The target was a DUF4258 domain-containing protein from Cyanophyceae: MENFRYQLTEHASEQVSKRNIQLEWIEQVLQSPIKTKPDDKDPELRAAYGVIPEKDDRILRVVYNFTVEPWKIVTAHFDRNATSKHKRGLL

The starting binder was an antibody Fv: VH: EVQLVQSGAEVKKPGESLKISCKGSGYDFTLYILGWVRQMPGKGLEWMGLIAPKSSRVEYSPSFQGQVTISADKSITTAYLQWSSLKASDTAMYYCARALSANSLAYDSWGQGTLVTVSS VL: DIVMTQTPLSSPVTLGQPASISCRSSQSLRFAAGQNFLSWLQQRPGQPPRLLIYEASNRASGVPDRFSGSGAGTDFTLKISRVEAEDVGVYYCMQDFHPPLTFGGGTKVEIK

Folding the sequences together gives this model.
């Protein structure tokens, strides 16, 4: 069905469920991020940021390991600082 | 300036072991992924695998899984490629390379190469 | 595994004339608008590979502006606007979308 493949870690699955984050939002962020950045401490990780219109244009931050196939989602959450920066045109 | 300096050329016989090295300098060794690339005589480039030096986690190409061991010693900023039992088909040039950034696995710095010749 | 198909195999060119090299991937290398995880490498005779282009179109540091990359998704091109003698060598595309990283078969650029 999808050409782009990813897998959630057990921890990320728990976070996604607990925070009511839709898998479709994670897919949207990974396919069309407005920004990506490396992790300061772990060279295997990236953070992708994307706007979620269904959540009042809040920014969803998705951290994933890009050095494996499929990519593994490590964490996901709505990022208040990134949302603030985006609404000011600074992200 | 980023430098990757590899160990010198090796002439070996089938069945012998070998460990070649790649010493990185001019950057924080633990913050960049390193890769190993093989080039057989007169052939193209083949990706062998990568190492994340901070965790020592290795991702192997399926073609090289179980054929070689990739490792690193971060205290001396050095990555290694090793064989327990060389074959004549291991005759090739071997390059180490450093990834450009965590946003890509593009290799922006390359070692000079280590020629390994395995003949009976 | 993502298969990289590179054409032509050999590209003889007259000095000062353009050269164009094509690379096609079996899967999309597109991650975001403007990001395609495709690199171009140059290997001069007797030398290690050298990064020319990353993310399809960005020149690496120190690479002359006669080299340009373009394309997206599955279809990519490296162009040399005016070939110089020092451009002789083999050019490889490489995908860095995910492991295993894979290379095109190479294109030999030579003068004549």
């Amino acid at each position: 069905m999808e050409n782009f493949r990813y897998q959630l870690t057990e921890h990320a699955s728990e976070q996604v469920s607990k925070r009511n984050i839709q898998l479709e939002w994670i897919e949207q962020v990974l396919q069309s991020p407005i920004k990506t950045k490396p992790d300061d401490k772990d060279p295997e990780l990236r953070a992708a940021y994307g706007v979620i219109p269904e959540k009042d244009d809040r920014i969803l931050r998705v951290v994933y390991n890009f050095t494996v196939e499929p990519w593994k989602i490590v964490t996901a959450h709505f990022d208040r600082n990134a949302t603030s920066k985006h609404k000011r045109g600074l992200l | 300036e980023v430098q990757l300096v590899q160990s010198g050329a090796e002439v070996k016989k089938p069945g012998e072991s070998l460990k070649i090295s790649c010493k990185g300098s001019g950057y924080d060794f633990t913050l960049y992924i390193l890769g190993w690339v093989r080039q057989m005589p007169g052939k193209g480039l083949e990706w062998m695998g990568l190492i994340a030096p901070k965790s020592s986690r290795v991702e192997y190409s399926p073609s090289f899984q179980g054929q070689v061991t990739i490792s690193a010693d971060k205290s001396i900023t050095t990555a290694y490629l090793q064989w327990s039992s060389l074959k004549a088909s291991d005759t090739a040039m071997y390059y180490c390379a450093r990834a450009l950034s965590a946003n890509s696995l593009a290799y922006d710095s390359w070692g000079q190469g280590t020629l390994v010749t395995v003949s009976s | 595994d993502i298969v990289m198909t590179q054409t032509p195999l050999s590209s003889p060119v007259t000095l000062g004339q353009p050269a164009s090299i094509s690379c096609r991937s079996s899967q999309s290398l597109r991650f975001a608008a403007g990001q395609n995880f495709l690199s171009w490498l140059q290997q001069r005779p007797g030398q290690p590979p050298r990064l020319l282009i990353y993310e399809a179109s960005n020149r690496a540091s120190g690479v002359p502006d006669r080299f340009s990359g373009s394309g997206a998704g599955t279809d990519f091109t490296l162009k040399i606007s005016r070939v110089e003698a020092e451009d002789v060598g083999v050019y490889y595309c490489m995908q860095d979308f995910h492991p295993p990283l894979t290379f095109g078969g190479g294109t030999k650029v030579e003068i004549k």

The site covered target strands at I34–P38, L45–A48 and Y64–N65, the loops at D39–E44 and F66–W71, and nearby F4, R5, L30 and P33. VH mainly faced the loop around E44, while VL lay across P33, T36 and W71. Binder residues carry a VH or VL label and are numbered sequentially along each chain; unlabelled residues are the target's. All structures were computed, and every statement about binding is a prediction from a modelled interface, not a measurement.

## Candidate 1: VH R57L

The CDR-H2 swap VH R57L scored far below the starting design. Arginine had formed a salt bridge with E44 and a hydrogen bond to T67, linking both target loops. Leucine can make neither bond, which may explain why the model found no reliable pose.

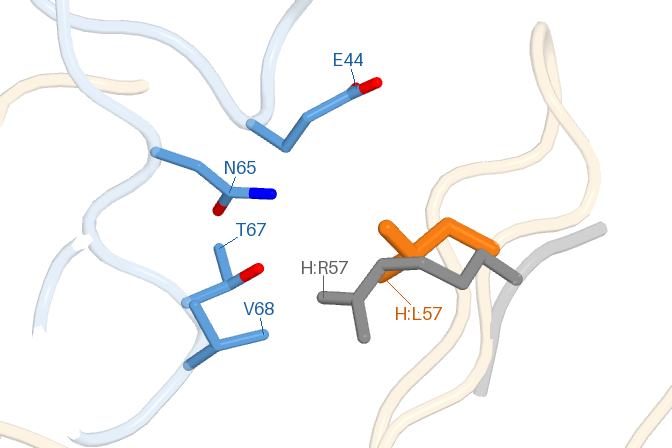
VH R57L is shown with the old side chain in gray, the new one in orange, and target E44, N65, T67 and V68 in blue. Dashes in these pictures mark polar contacts in a single prediction; the text goes by what most predictions agree on, which may be fewer bonds.

## Candidate 2: VH S55I

VH S55I, in the same loop, was predicted to bind much more weakly than the start. Serine had hydrogen-bonded to E44, and with isoleucine the complex could not be placed with confidence. A branched hydrocarbon probably made a poor neighbour for that carboxylate.

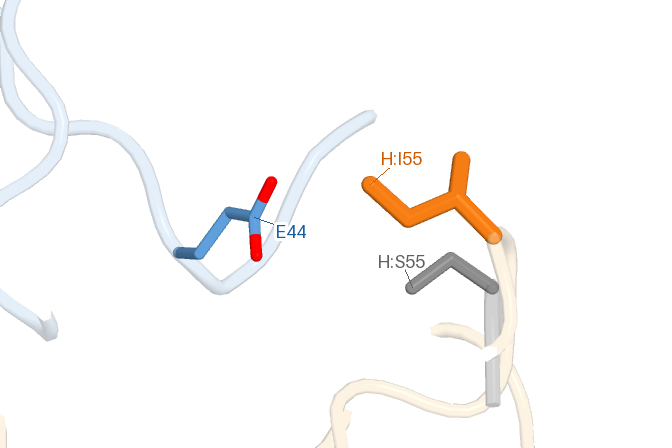
VH S55I is shown beside target E44.

## Candidate 3: VH N103D

With VH N103D in CDR-H3, the design scored about level with the start and was not kept. Aspartate, similar in shape to asparagine, preserved the packing on P38 and the backbone hydrogen bond to R46. It also leaned against R46, but formed no salt bridge.

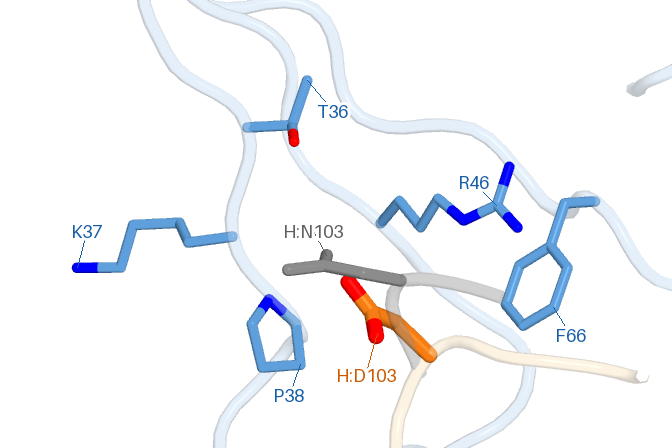
VH N103D is shown with target P38, R46 and F66.

## Candidate 4: VL H98R

The CDR-L3 swap VL H98R was predicted to improve binding and gave the best design so far. Histidine had merely rested against E69, whereas arginine formed a salt bridge with it and packed on F4. Its greater reach and positive charge likely suited this acidic spot. Elsewhere, VH E59 gained contact with V68.

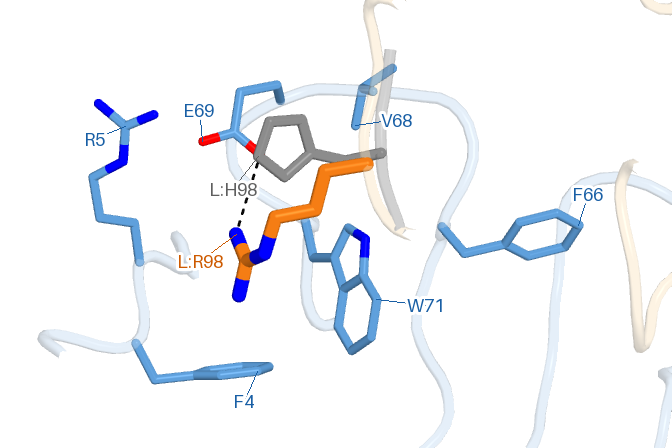
VL H98R is shown with target F4, R5, E69 and W71.

## Candidate 5: VL F31M

VL F31M, in CDR-L1, left predicted binding about unchanged and was not carried forward. Phenylalanine had touched F4, L30, P33, T36, Y64 and W71; methionine retained L30, P33 and W71. A flexible hydrophobic chain seemed adequate, perhaps helped by a new hydrogen bond from VL Q35 to T36.

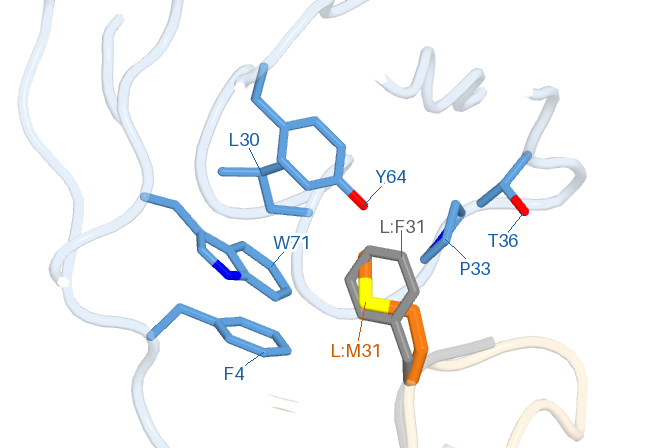
VL F31M is shown among target F4, L30, P33, T36, Y64 and W71.

## Candidate 6: VL P99L

VL P99L scored on a par with the best design so far and was set aside. Leucine covered T67 and V68 from CDR-L3 as proline had, and VH I33 picked up contact with T67. The proline ring itself appeared dispensable.

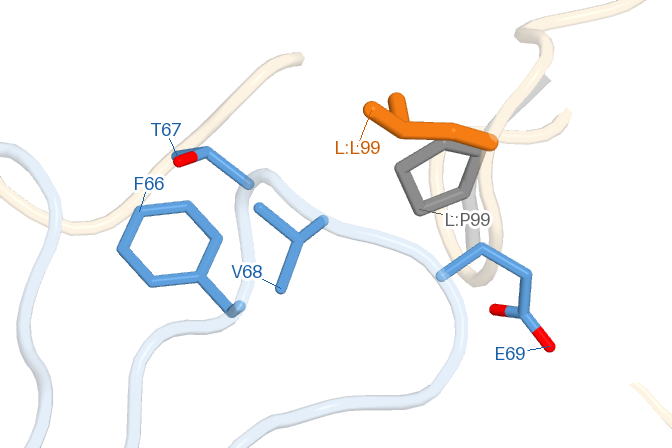
VL P99L is shown against target F66 through E69.

## Candidate 7: VH N103W, VL F31V and VL P99D

Together, VH N103W, VL F31V and VL P99D made binding far less likely, by the model. No dependable pose emerged. Tryptophan may have crowded P38 and R46, valine offered less surface to the patch around W71, and aspartate brought charge near V68. Their individual effects could not be separated.

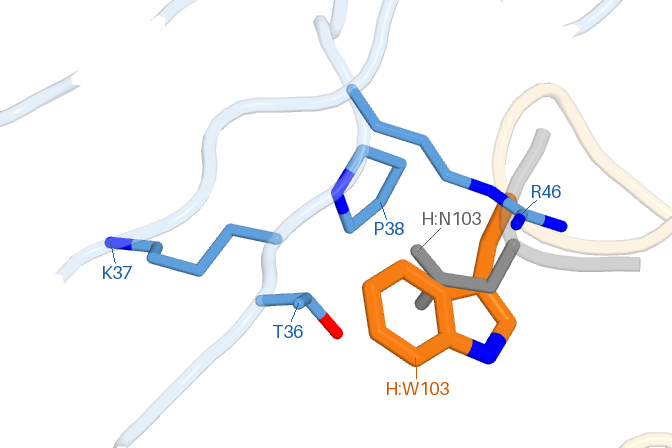
VH N103W is shown with target T36, K37, P38 and R46.

## Candidate 8: VH N103L

VH N103L scored below the best design so far. Leucine kept the P38 contact and the backbone bond to R46, and added packing on K37 and R46. Since aspartate had been tolerated, the position seemed to prefer a compact polar group to extra hydrophobic contact.

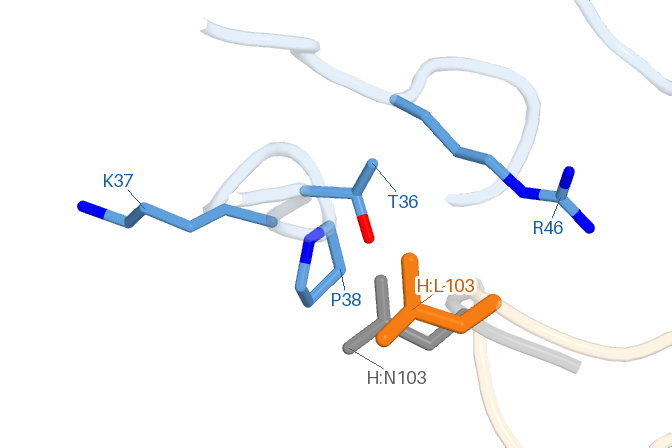
VH N103L is shown beside target K37, P38 and R46.

## Candidate 9: VL S28K

The CDR-L1 swap VL S28K was predicted to impair binding severely. Serine had only grazed E2, and lysine found no stable partner despite its complementary charge. VL F31 gained Q31 but lost T36 and Y64, while VL A32 lost target P33. The swap may therefore have shifted how the whole loop sat.

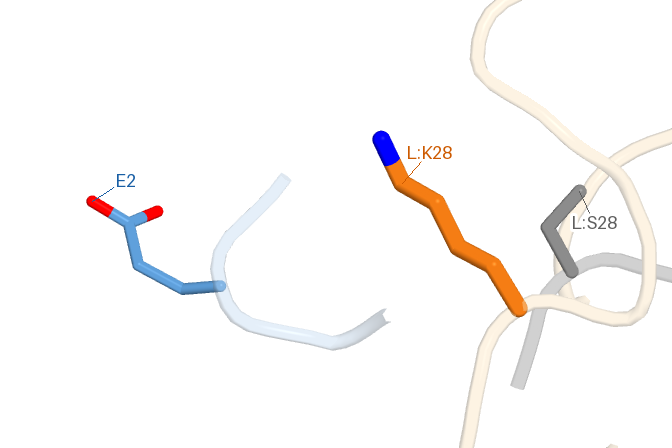
VL S28K is shown near target E2.

## Candidate 10: VH S55N

VH S55N scored about the same as the best design so far and was not adopted. Asparagine preserved the hydrogen bond to E44, which isoleucine could not have made, suggesting that a donor mattered here. VL Q35 gained a bond to T36, while VH R57 lost its bond to the T67 backbone.

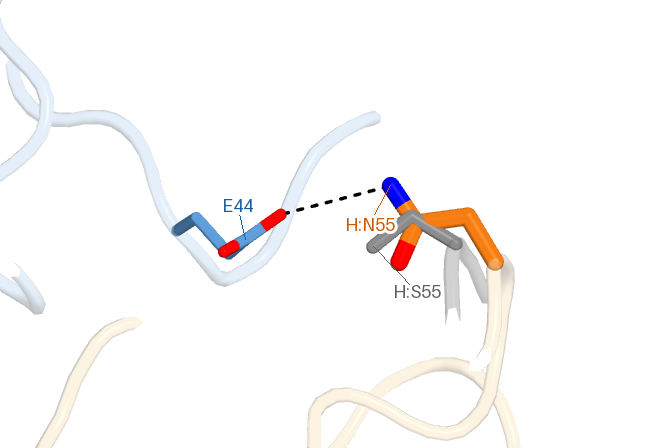
VH S55N is shown with target E44.

## Candidate 11: VL R98E

With VL R98E, the design was predicted to bind far more weakly. Arginine had paired with E69 and packed on F4, but the glutamate variant had no trustworthy pose. Repulsion from E69 was a likely cause, consistent with arginine outscoring histidine at this position.

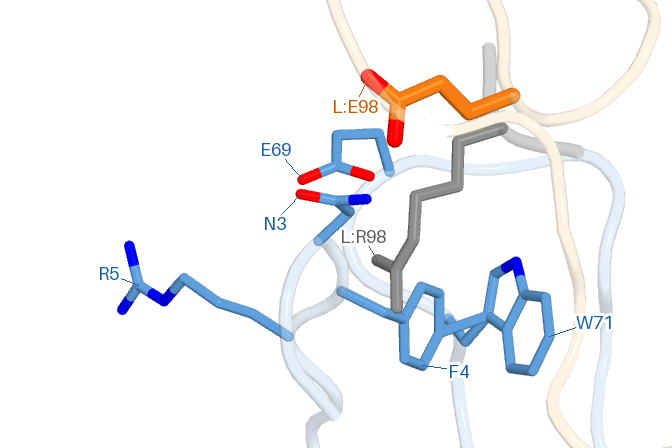
VL R98E is shown with target F4, R5, E69 and W71.

## Candidate 12: VH E59H

VH E59H, in CDR-H2, scored far below the best design so far. Glutamate had lain against V68, and with histidine the model could not settle on a binding arrangement. That modest contact did not explain so large a drop.

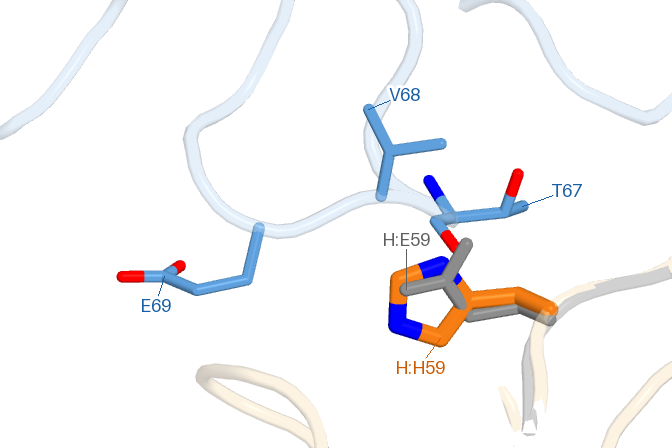
VH E59H is laid onto the earlier design's pose beside target T67, V68 and E69.

## Candidate 13: VL G34E

The CDR-L1 variant VL G34E was predicted to bind more tightly and became the best design so far, retaining VL R98. Neither glycine nor glutamate held a lasting contact with the target. VL Q35 gained a hydrogen bond to T36 and VH R57 lost its bond to the T67 backbone. The same exchange had brought no benefit in candidate 10, so the contacts left this gain unexplained.

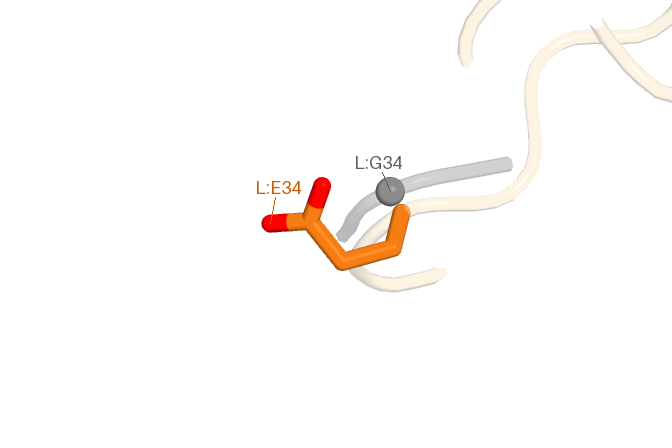
VL G34E is shown with no target residue close enough to draw.

## Candidate 14: VH L100I, VH D108A and VL A33P

The combination of VH L100I, VH D108A and VL A33P scored above the best design so far, and all three swaps were carried forward. Neither CDR-H3 position engaged the target steadily, before or after. In CDR-L1, alanine had brushed target P33, whereas the new proline packed on I34. VL A32 also reached K35, and VH R57 regained its bond to the T67 backbone. Proline may have braced the loop against the target strand, but no swap was tested alone.

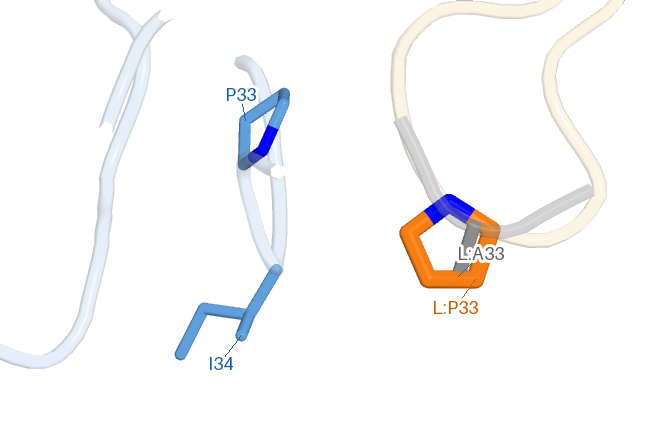
VL A33P is shown beside target P33 and I34.

## Candidate 15: VH S104T, VL P33G and VL Q35N

VH S104T, VL P33G and VL Q35N were jointly predicted to impair binding greatly. In CDR-H3, serine had skimmed R46 and F66, and threonine skimmed only R46. Glycine gave up the I34 packing, and the shorter asparagine lost glutamine's hydrogen bond to T36. Although VL F97 gained F4, VH I33 lost F66, VL F31 lost A48, and VH N103 lost a bond to the D39 backbone. The interface appeared to loosen broadly, with no single swap identifiable as the cause.

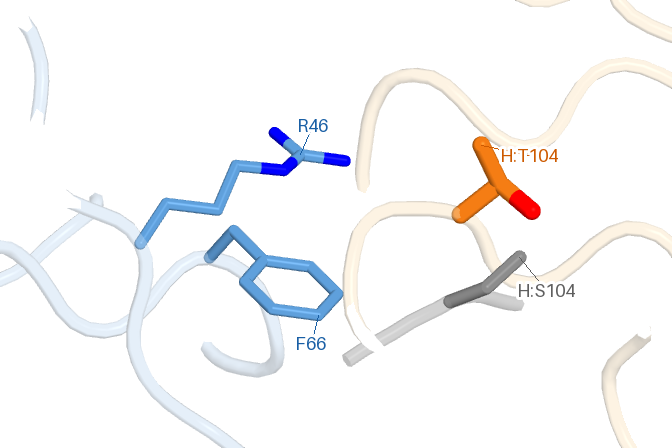
VH S104T is shown with target R46 and F66.

## Candidate 16: VH I33H, VH N103W and VL R98H

By the model, a design carrying VH I33H, VH N103W and VL R98H was much less likely to bind. Its pose was unresolved. In the best design so far, VH I33 in CDR-H1 packed on P43 and F66, VH N103 hydrogen-bonded to the backbones of D39, D42 and L45, and VL R98 paired with E69. Each swap could have disturbed those contacts, though only histidine at VL 98 had been compared in isolation, scoring below arginine.

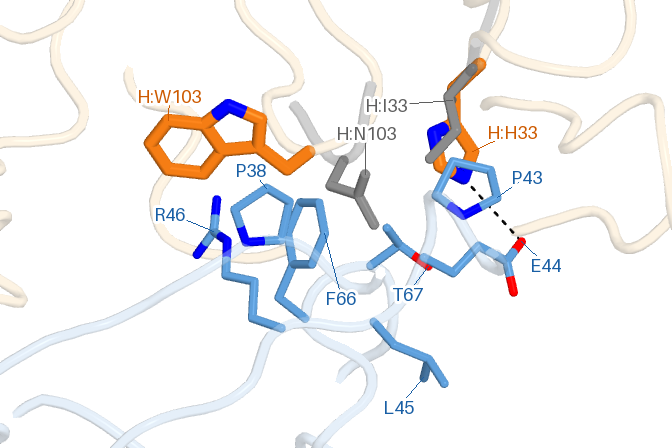
VH N103W and VH I33H are shown with target P38, P43, L45, R46 and F66.

## Candidate 17: VL P33M

VL P33M scored below the best design so far and was dropped. Methionine gave up I34 for a glancing touch on target P33. VL A32 also lost K35, and VH N103 lost its bond to the D39 backbone. This single swap supported the idea that proline helped by shaping CDR-L1.

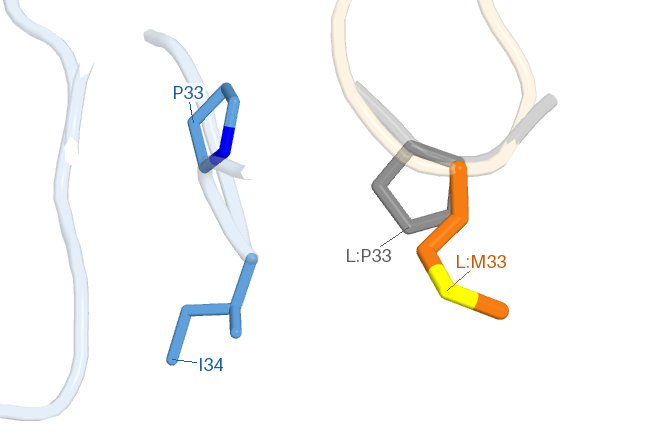
VL P33M is shown near target P33 and I34.

## The final design and what the target favored

Candidate 14 was the best overall and scored far above the start. It carried VH L100I, VH D108A, VL A33P, VL G34E and VL H98R.

Its sequence was: VH: EVQLVQSGAEVKKPGESLKISCKGSGYDFTLYILGWVRQMPGKGLEWMGLIAPKSSRVEYSPSFQGQVTISADKSITTAYLQWSSLKASDTAMYYCARAISANSLAYASWGQGTLVTVSS VL: DIVMTQTPLSSPVTLGQPASISCRSSQSLRFAPEQNFLSWLQQRPGQPPRLLIYEASNRASGVPDRFSGSGAGTDFTLKISRVEAEDVGVYYCMQDFRPPLTFGGGTKVEIK

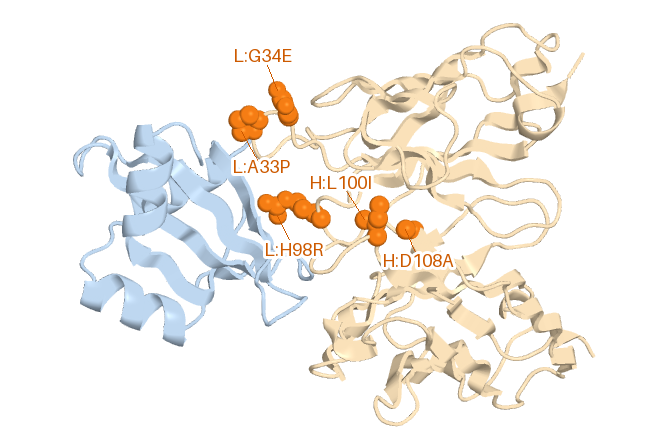
The final complex is shown with the target in pale blue, the binder in pale orange, and side chains that differ from the start as orange spheres.

On VH, the predictions favored polar recognition of the target's D39–R46 stretch. That meant arginine at VH 57 to link E44 with T67, a small hydrogen-bond donor such as serine or asparagine at VH 55, and a compact polar residue at VH 103. VH I33 and VH L105 supplied hydrophobic packing on F66.

On VL, they favored a sizeable hydrophobic side chain at VL 31 for the patch of L30, P33 and W71, with VL F97 also against W71. Arginine at VL 98 suited E69 despite lying close to R5, and either proline or leucine at VL 99 covered T67 and V68. Proline was preferred at VL 33, as was glutamate at VL 34, though the latter had no steady partner.

The predictions argued against hydrophobic replacements at VH 55, VH 57 and VH 103, and against negative charge at VL 98. VL S28K and VH E59H were also heavily penalized, so a residue with little target contact was not necessarily free to change.